# Fitting a nanobody to a helix and its neighbouring loops on a DUF3253 protein

How do you grip a surface where small nonpolar side chains sit among charged ones? This site on a DUF3253 domain-containing protein from Hyphomicrobiales combines an alanine-rich helix, interrupted by an aspartate, with loops carrying leucine, proline and glutamate. A binder has to cover the greasy parts without burying polar groups unpartnered.

Target sequence: MTSNQSHDPAALRAAILDLLAQKPEGKSISPTEAARSIAGPDEQQWSRLMKPLRAVAIEMAKAGELQILRKNKPANPSDFRGVYRLALPPNDANGSGAS

Starting nanobody: EVQLVESGGGLVQPGGSLRLSCAASGRPISVLYMAWYRQAPGKGRELVAGIFLLARTKYADSVKGRFTISRDNAKNTLYLQMNSLRPEDTAVYYCVAQDSSRLPRNIFNEKNIDYWGQGTLVTVSS

Predicted starting complex, target first:
Amino acid sequence: MTSNQSHDPAALRAAILDLLAQKPEGKSISPTEAARSIAGPDEQQWSRLMKPLRAVAIEMAKAGELQILRKNKPANPSDFRGVYRLALPPNDANGSGAS
Amino acid sequence: EVQLVESGGGLVQPGGSLRLSCAASGRPISVLYMAWYRQAPGKGRELVAGIFLLARTKYADSVKGRFTISRDNAKNTLYLQMNSLRPEDTAVYYCVAQDSSRLPRNIFNEKNIDYWGQGTLVTVSS
């Protein structure tokens, strides 16, 4: 029904997951890539998503759904600043062999 | 629990078209990674096309330009439009889904599929 819910946490989570799903194992994405995947290439549009996307990424990291990386190393999702990237947790941590 | 029911298969001449449908129940398809798999007689299963949570699509090279995957979230239904059909497209086509609550590792890989439909037969023959 509503066509203009750009800050929906579920849509932001889906954007992060879809981009991570498209990367080779071990590769990361930037939060800008995720914002652009929803809002397109216009910086005035995608930049508005950066703060809510950061909040969603923090919650996802606390839930074990991804890692926040600084300088290619895992960062504390409760206490980090500056440029960051997002990646899936290491595959052995995900437990895919338990199937 | 998710149930997937395919329809639309049948006999068609080479060069013809068919549209497959997959009615999903139990969960909104907007939270599922969904795809079509197929299995030709005597062959293994192979991915035909997949659709991501925000509707980006992926296709096997053998069907690019001829097949289109799509969905209608309001009807909770996945589609496969198959055009320019060839005899080598003859197979049982399966609607499949993987829940997004699992980490998106190797999505659309057969081992990560949570739900399989029963399949619908497509025969392309003159």
């Amino acid at each position: 029904m509503t066509s203009n819910q750009s800050h929906d946490p579920a849509a932001l989570r889906a954007a992060i997951l879809d981009l991570l799903a498209q990367k080779p194992e071990g590769k990361s994405i930037s939060p800008t890539e995720a914002a652009r995947s929803i809002a397109g290439p216009d910086e005035q549009q995608w930049s508005r998503l950066m703060k809510p996307l950061r909040a969603v990424a923090i919650e996802m990291a606390k839930a074990g759904e991804l890692q926040i990386l600084r300088k290619n190393k895992p960062a504390n999702p409760s206490d980090f600043r500056g440029v960051y990237r997002l990646a899936l947790p290491p595959n052995d941590a995900n437990g895919s062999g338990a199937s | 629990e998710v149930q997937l029911v395919e329809s639309g298969g049948g006999l068609v001449q080479p060069g013809g078209s068919l549209r497959l449908s997959c009615a999903a129940s139990g969960r909104p398809i907007s939270v599922l990674y969904m795809a079509w798999y197929r299995q030709a007689p005597g062959k293994g299963r192979e991915l035909v096309a997949g659709i991501f949570l925000l509707a980006r699509t992926k296709y096997a090279d053998s069907v690019k330009g001829r097949f289109t995957i799509s969905r209608d979230n309001a009807k909770n239904t996945l589609y496969l439009q198959m055009n320019s059909l060839r005899p080598e497209d003859t197979a049982v086509y399966y609607c499949v889904a993987q829940d997004s609550s699992r980490l998106p590792r190797n999505i659309f890989n057969e081992k990560n599929i949570d739900y399989w439909g029963q399949g619908t037969l497509v025969t392309v023959s003159s």

All structures and binding outcomes here are computed predictions, not measurements. Numbering runs sequentially along each chain, without an antibody scheme.

Initially, the binder's CDR2 residues Phe52, Leu53 and Leu54 lie on the helix, and its CDR1 Tyr33 hydrogen-bonds to target Asp18. CDR3 spans the helix and loops. Each variant is built on and compared with the template, meaning the best design so far.

## The helix face around target Asp18 and Ala21

Phe52→Ala/Ile107→Lys gives lower predicted affinity. Both original side chains touch target Ala21, and the ring also covers Asp18 and Gln22. The variant cannot be placed reliably, but removing a ring and adding a charge plausibly spoils this nonpolar cover.

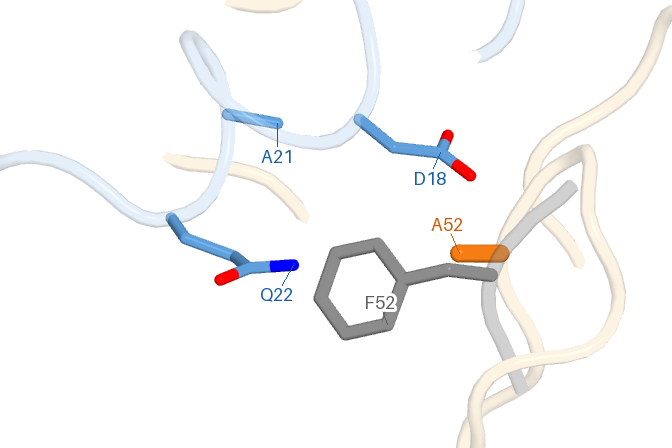
Phe52→Ala near target Asp18, Ala21 and Gln22, with the old side chain gray, the new one orange and target residues blue. Each close-up shows one of several predicted models, with close polar atoms joined by dashes; the text follows the consensus of the predictions, so the two can differ.

With Leu53→Phe/Pro104→Gln, predicted affinity is far lower. The leucine rests against target Ala14, Leu17 and Asp18, the proline against Leu17, Ala21 and Leu88. No dependable pose emerges; extra bulk at one position or polarity at the other could be responsible.

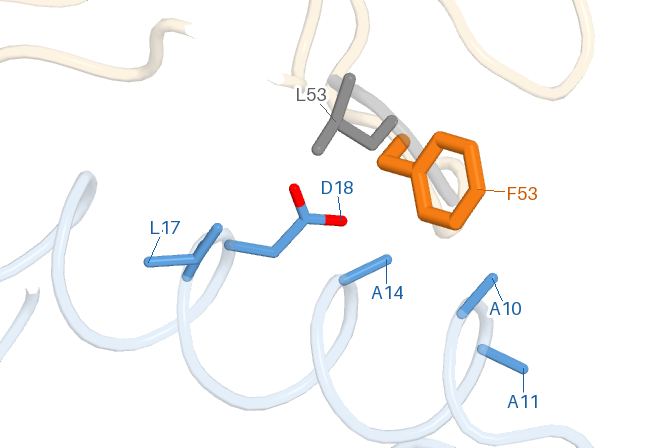
Leu53→Phe beside target Ala14, Leu17 and Asp18.

Phe52→His/Pro104→Leu also lowers predicted affinity sharply, leaving the binding mode uncertain. Both positions normally meet target Ala21. Leucine stays nonpolar but lacks proline's backbone constraint, while histidine is more polar than phenylalanine.

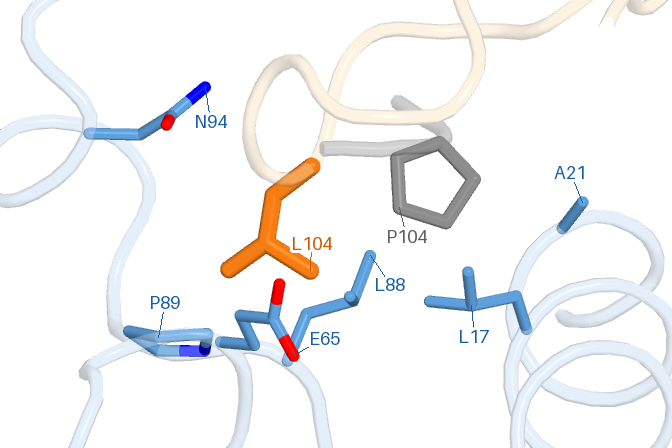
Pro104→Leu, overlaid on the template pose, near target Leu17, Ala21 and Leu88.

Predicted affinity is much lower for Phe52→His/Pro104→Glu/Arg105→His, which has no convincing pose. The template's Arg105 forms a salt bridge with target Glu25 and a hydrogen bond to the Pro89 backbone. Shorter, mostly neutral histidine probably replaces it poorly, and glutamate brings charge to the proline's nonpolar patch.

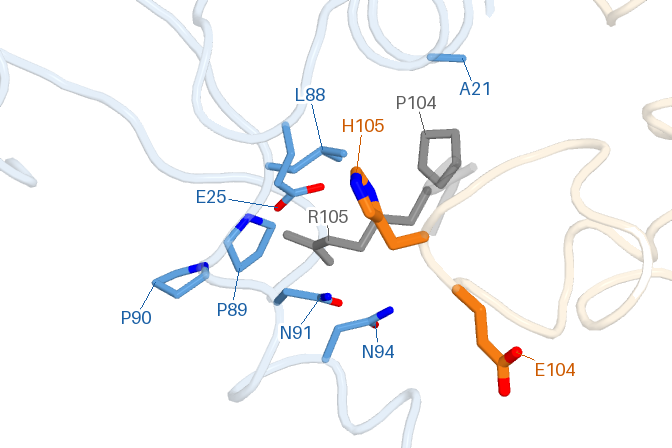
Arg105→His and Pro104→Glu on the template pose, near target Ala21, Glu25 and Leu88.

Tyr33→Phe/Phe52→Ile leaves predicted affinity about the same, so the template stays. Position 33 trades its hydrogen bond to target Asp18 for contact with Leu17 and Ala21, while binder Ile52 touches only Asp18. The new packing may offset the losses.

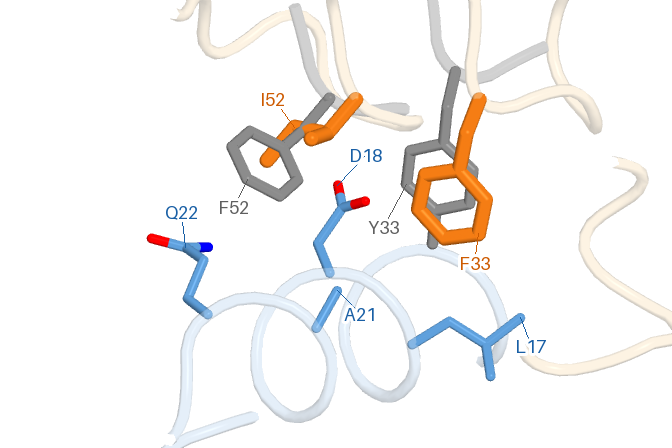
Phe52→Ile and Tyr33→Phe with target Leu17, Asp18, Ala21 and Gln22.

For Leu53→Met/Leu54→Tyr/Ser101→Glu, predicted affinity falls steeply. Both leucines sit on target alanines and hydrogen-bond to Asp18 through their backbones, whereas the serine only grazes Arg13. The new arrangement is unresolved, but longer side chains might lift CDR2 off the helix.

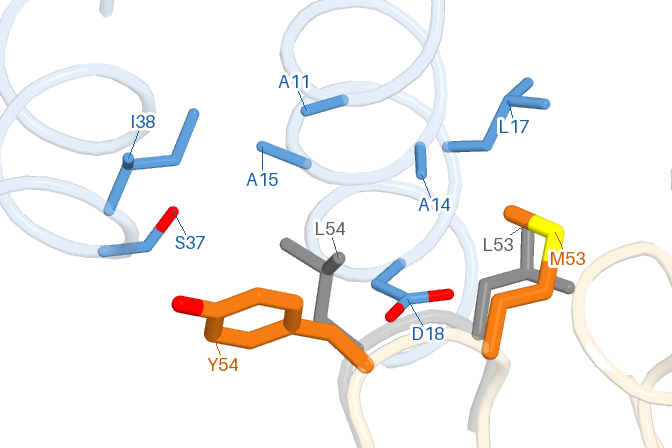
Leu54→Tyr and Leu53→Met on the template pose, near target Ala14, Ala15 and Asp18.

## The flanks: target Gln22, Glu25 and the Leu88 loop

Arg56→Lys/Arg105→Tyr has higher predicted affinity and becomes the template. Lysine preserves the hydrogen bond and packing with target Gln22. Tyrosine gives up the Glu25 salt bridge but lies along target Leu88, Pro89 and Asn91, still bonding to the Pro89 backbone. Binder Tyr33 also loses its bond to Asp18, so the contacts do not clearly explain the gain.

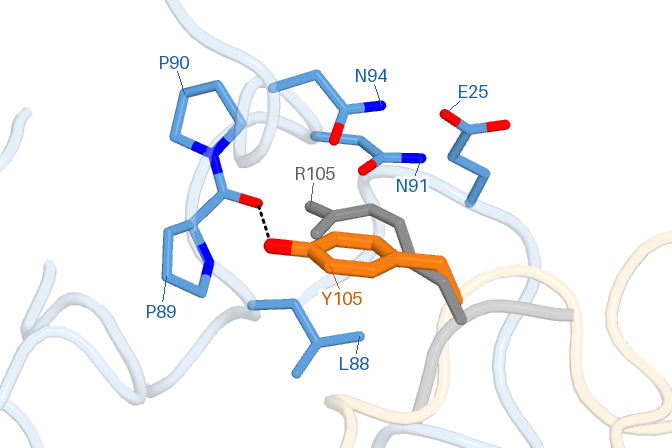
Arg105→Tyr among target Glu25, Leu88, Pro89 and Asn91.

Lys56→Gln/Gln98→Leu/Tyr105→Arg raises predicted affinity again and is carried forward. Glutamine keeps the hydrogen bond to target Gln22 without needing a charge. The restored arginine recovers its Glu25 salt bridge, and binder Tyr33 bonds to Asp18 again. Neither residue at binder position 98 steadily contacts the target, so any effect there is probably indirect. No single mutation can take the credit.

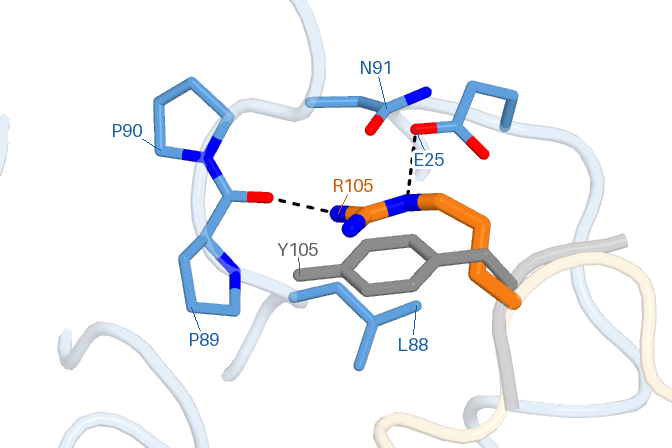
Tyr105→Arg beside target Glu25, Leu88 and Pro89.

Predicted affinity is lower with Leu103→Lys/Pro104→Ile. Lysine keeps the leucine's contact with target Glu65 but loses Pro89, and isoleucine leaves the proline's patch for target Gly95. As the pose shifts, binder Arg105 swaps its Pro89 bond for backbone bonds to target Leu20, Lys23 and Pro24, apparently without making up the difference.

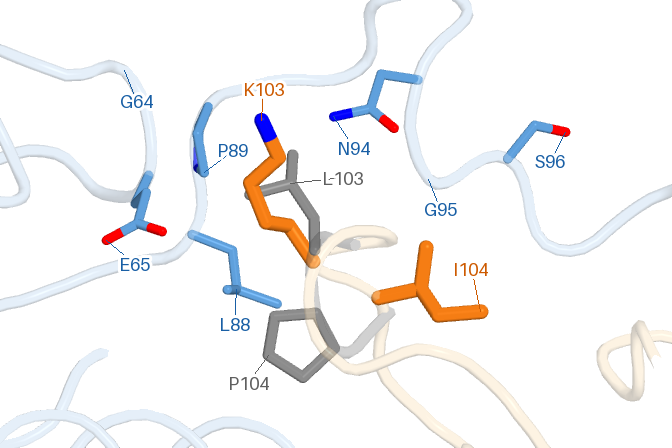
Leu103→Lys and Pro104→Ile near target Glu65, Pro89 and Gly95.

## The nonpolar strip beneath CDR2 and CDR3

Leu53→Ile/Ser100→Glu/Arg105→Thr yields far lower predicted affinity and no trustworthy complex. The serine only brushes target Arg13 and Leu17, so suspicion falls more on the others. Threonine is probably too short to reach target Glu25, and isoleucine branches beside a backbone that bonds to Asp18.

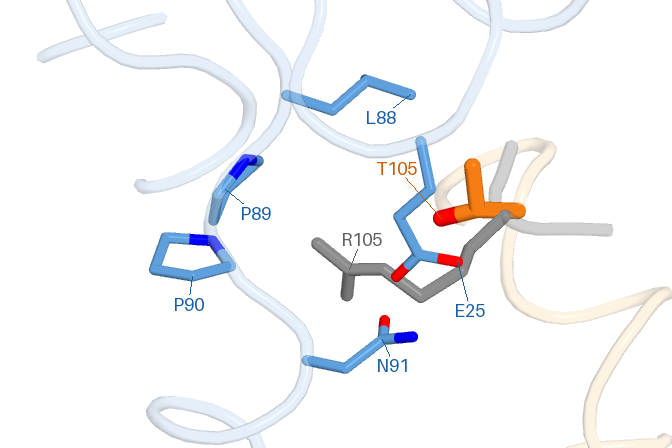
Arg105→Thr with target Glu25, Leu88 and Pro89.

After Leu54→Asp/Pro104→Tyr, predicted affinity is much lower and the pose is in doubt. Aspartate would replace nonpolar contact on target Ala14 and Ala15 with a negative charge near Asp18. Tyrosine may be too large for the proline's place.

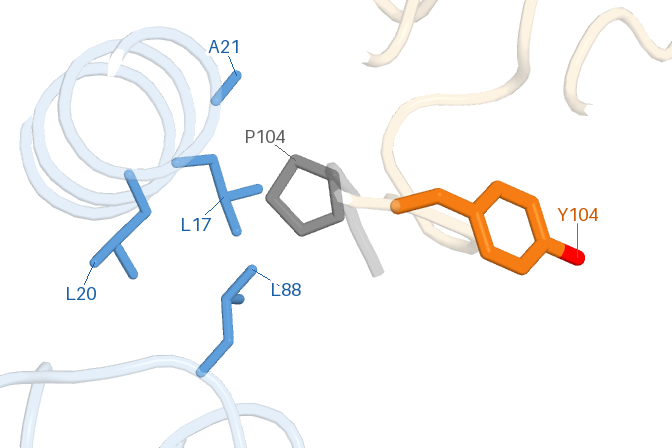
Pro104→Tyr on the template pose, near target Leu17, Leu20, Ala21 and Leu88.

Leu103→Val/Pro104→Gly brings a large drop in predicted affinity. Valine finds target Leu17, Glu65 and Leu88, but glycine hardly reaches Ala21 or Leu88. The unchanged binder Arg105 loses its salt bridge, its Pro89 bond and its Asn91 contact, suggesting that the original pair helps aim it.

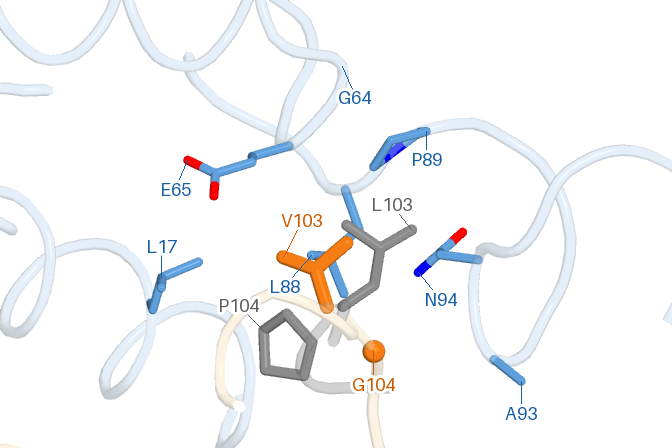
Leu103→Val and Pro104→Gly beside target Leu17, Glu65 and Leu88.

Leu53→Val/Leu103→Thr likewise has far lower predicted affinity. Without a reliable pose the reason is uncertain, but these shorter, beta-branched residues may fall short of target Ala14 and Leu17 on one side and Glu65 and Pro89 on the other.

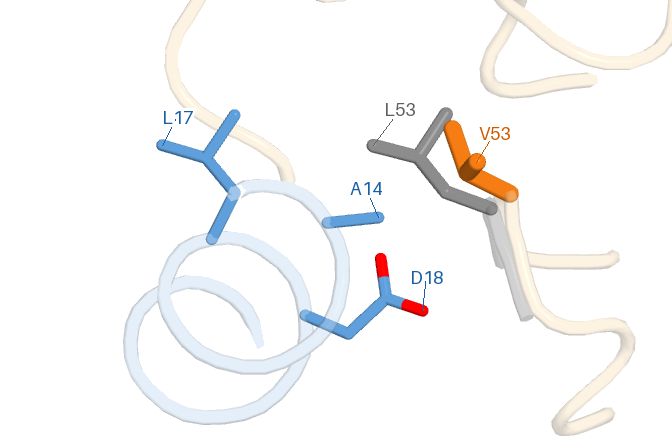
Leu53→Val on the template pose, against target Ala14, Leu17 and Asp18.

Predicted affinity drops heavily for Leu54→Phe/Ser101→Gln/Pro104→Met, and no clear docking arrangement remains. The serine has little contact to lose. Both other substitutions stay hydrophobic, which suggests that the surface around target Ala14, Ala15 and Ala21 also selects for shape.

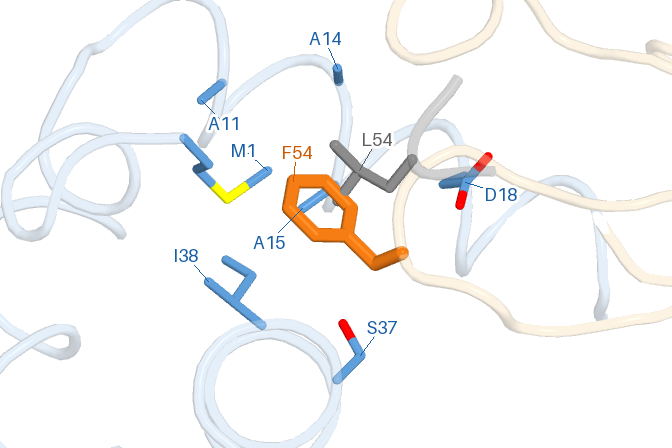
Leu54→Phe near target Ala11, Ala14, Ala15 and Asp18.

## Around the target's carboxylates

Phe52→Tyr/Arg105→Trp makes essentially no difference to predicted affinity and is not kept. Tyrosine retains the phenylalanine's helix contacts, while tryptophan lies against target Glu25, Gly26 and Leu88, perhaps compensating for arginine's polar bonds. The pose shifts, giving binder Tyr33 a bond to the Asp18 backbone but costing binder Leu53, Leu103 and Pro104 some packing.

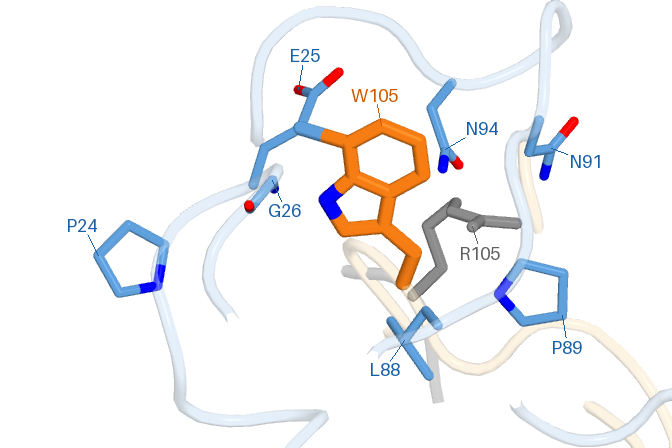
Arg105→Trp beside target Glu25, Gly26 and Leu88.

With Tyr33→Lys/Leu103→Arg, predicted affinity is far lower. The original residues contact target Asp18 and Glu65 respectively, so positive charges look complementary, yet no credible pose results. Stripping water from those charges may cost more than pairing them returns.

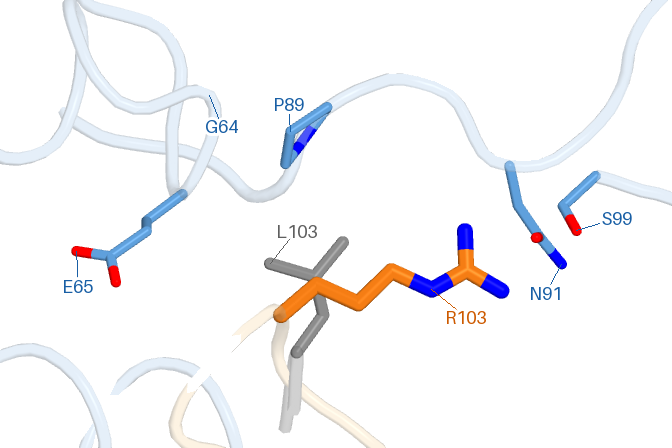
Leu103→Arg on the template pose, near target Glu65 and Pro89.

Leu53→Lys/Leu54→Phe sends predicted affinity much lower, with placement unclear. Although target Asp18 is close, lysine would sit over nonpolar Ala14 and Leu17, and the adjacent ring could disturb CDR2's backbone hydrogen bonds.

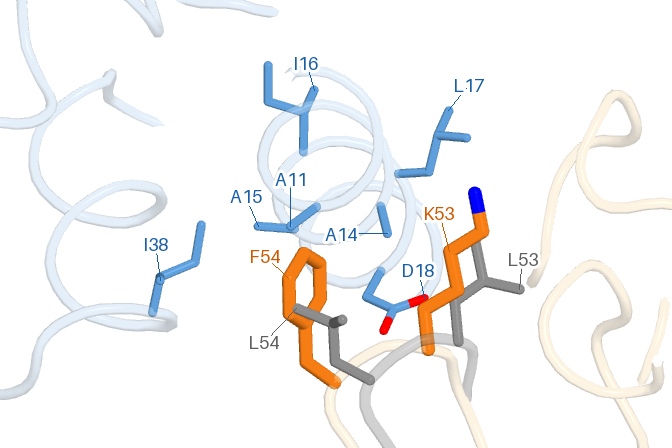
Leu54→Phe and Leu53→Lys on the template pose, near target Ala14, Leu17 and Asp18.

Arg105→Lys/Ile107→Thr lowers predicted affinity greatly. Lysine touches target Glu25 but reproduces neither the salt bridge nor arginine's contacts with Leu88, Pro89 and Asn91. Threonine only skims target Ala21, which also loses its packing with binder Pro104. Conserving charge appears insufficient here.

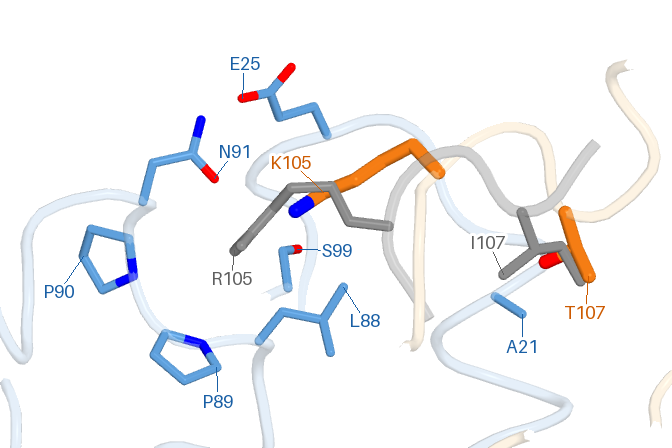
Arg105→Lys and Ile107→Thr with target Ala21, Glu25 and Leu88.

Tyr33→Ile/Ala55→Gly gives far higher predicted affinity and becomes the template. Isoleucine gives up the hydrogen bond to target Asp18 and only lightly meets Asp18 and Ala21. Binder position 55 has no steady contact before or after.

The pose shifts, however. Binder Leu103 moves from target Glu65 and Pro89 onto Leu17 and Leu88, binder Pro104 leaves Leu17, and binder Arg105 gains target Gly26. A smaller side chain at 33, glycine's backbone freedom, or both may allow this more hydrophobic seating.

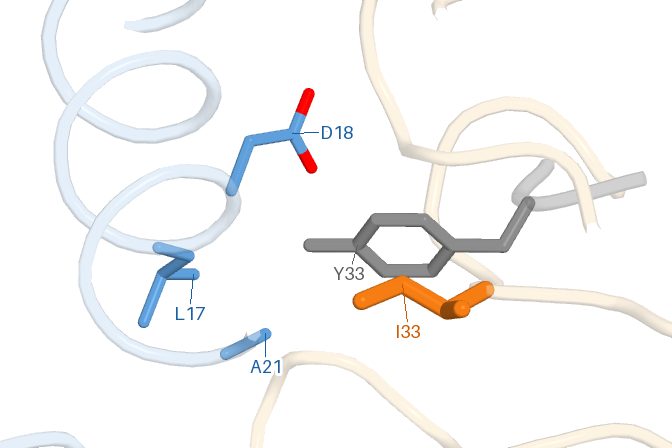
Tyr33→Ile near target Leu17, Asp18 and Ala21.

## The whole interface

The best design carries Tyr33→Ile/Ala55→Gly/Arg56→Gln/Gln98→Leu. Its predicted affinity is far higher than that of the starting nanobody, and its interface is confidently modelled.

Final sequence: EVQLVESGGGLVQPGGSLRLSCAASGRPISVLIMAWYRQAPGKGRELVAGIFLLGQTKYADSVKGRFTISRDNAKNTLYLQMNSLRPEDTAVYYCVALDSSRLPRNIFNEKNIDYWGQGTLVTVSS

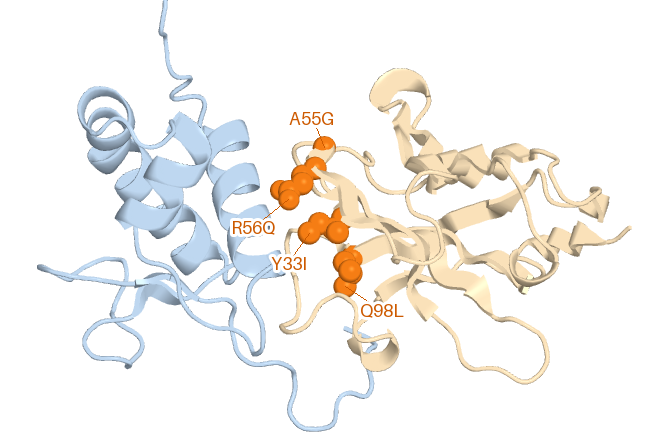
The final complex, with the target pale blue, the binder pale orange and side chains differing from the start as orange spheres.

On the helix, the predictions favor leucines at binder positions 53 and 54, covering target Ala14, Ala15 and Leu17 while their backbones bond to Asp18. Position 52 suits a sizeable, largely nonpolar residue: phenylalanine, with tyrosine or isoleucine tolerated in the pairs tried. Binder Ile107 covers target Ala21. Polar side chains serve the edges, where binder Gln56, Ser100 and Asn106 hydrogen-bond to target Gln22, Arg13 and the Glu25 backbone, respectively.

In CDR3, they favor Leu103 against target Leu17 and Leu88, followed by Pro104, which is not a main contact in the final complex and may chiefly shape the loop. Position 105 appears to want a large, flat-ended side chain, whether arginine, tyrosine or tryptophan. The salt bridge seems optional, since the final arginine instead bonds to the backbones of target Leu88 and Pro89.

The predictions also favor Ile33 and Gly55 together, despite their scant contact. They argue against adding charge over the nonpolar strip, reshaping the CDR2 leucines, or replacing Pro104. Because every variant combines mutations, these preferences are patterns across the series rather than isolated effects.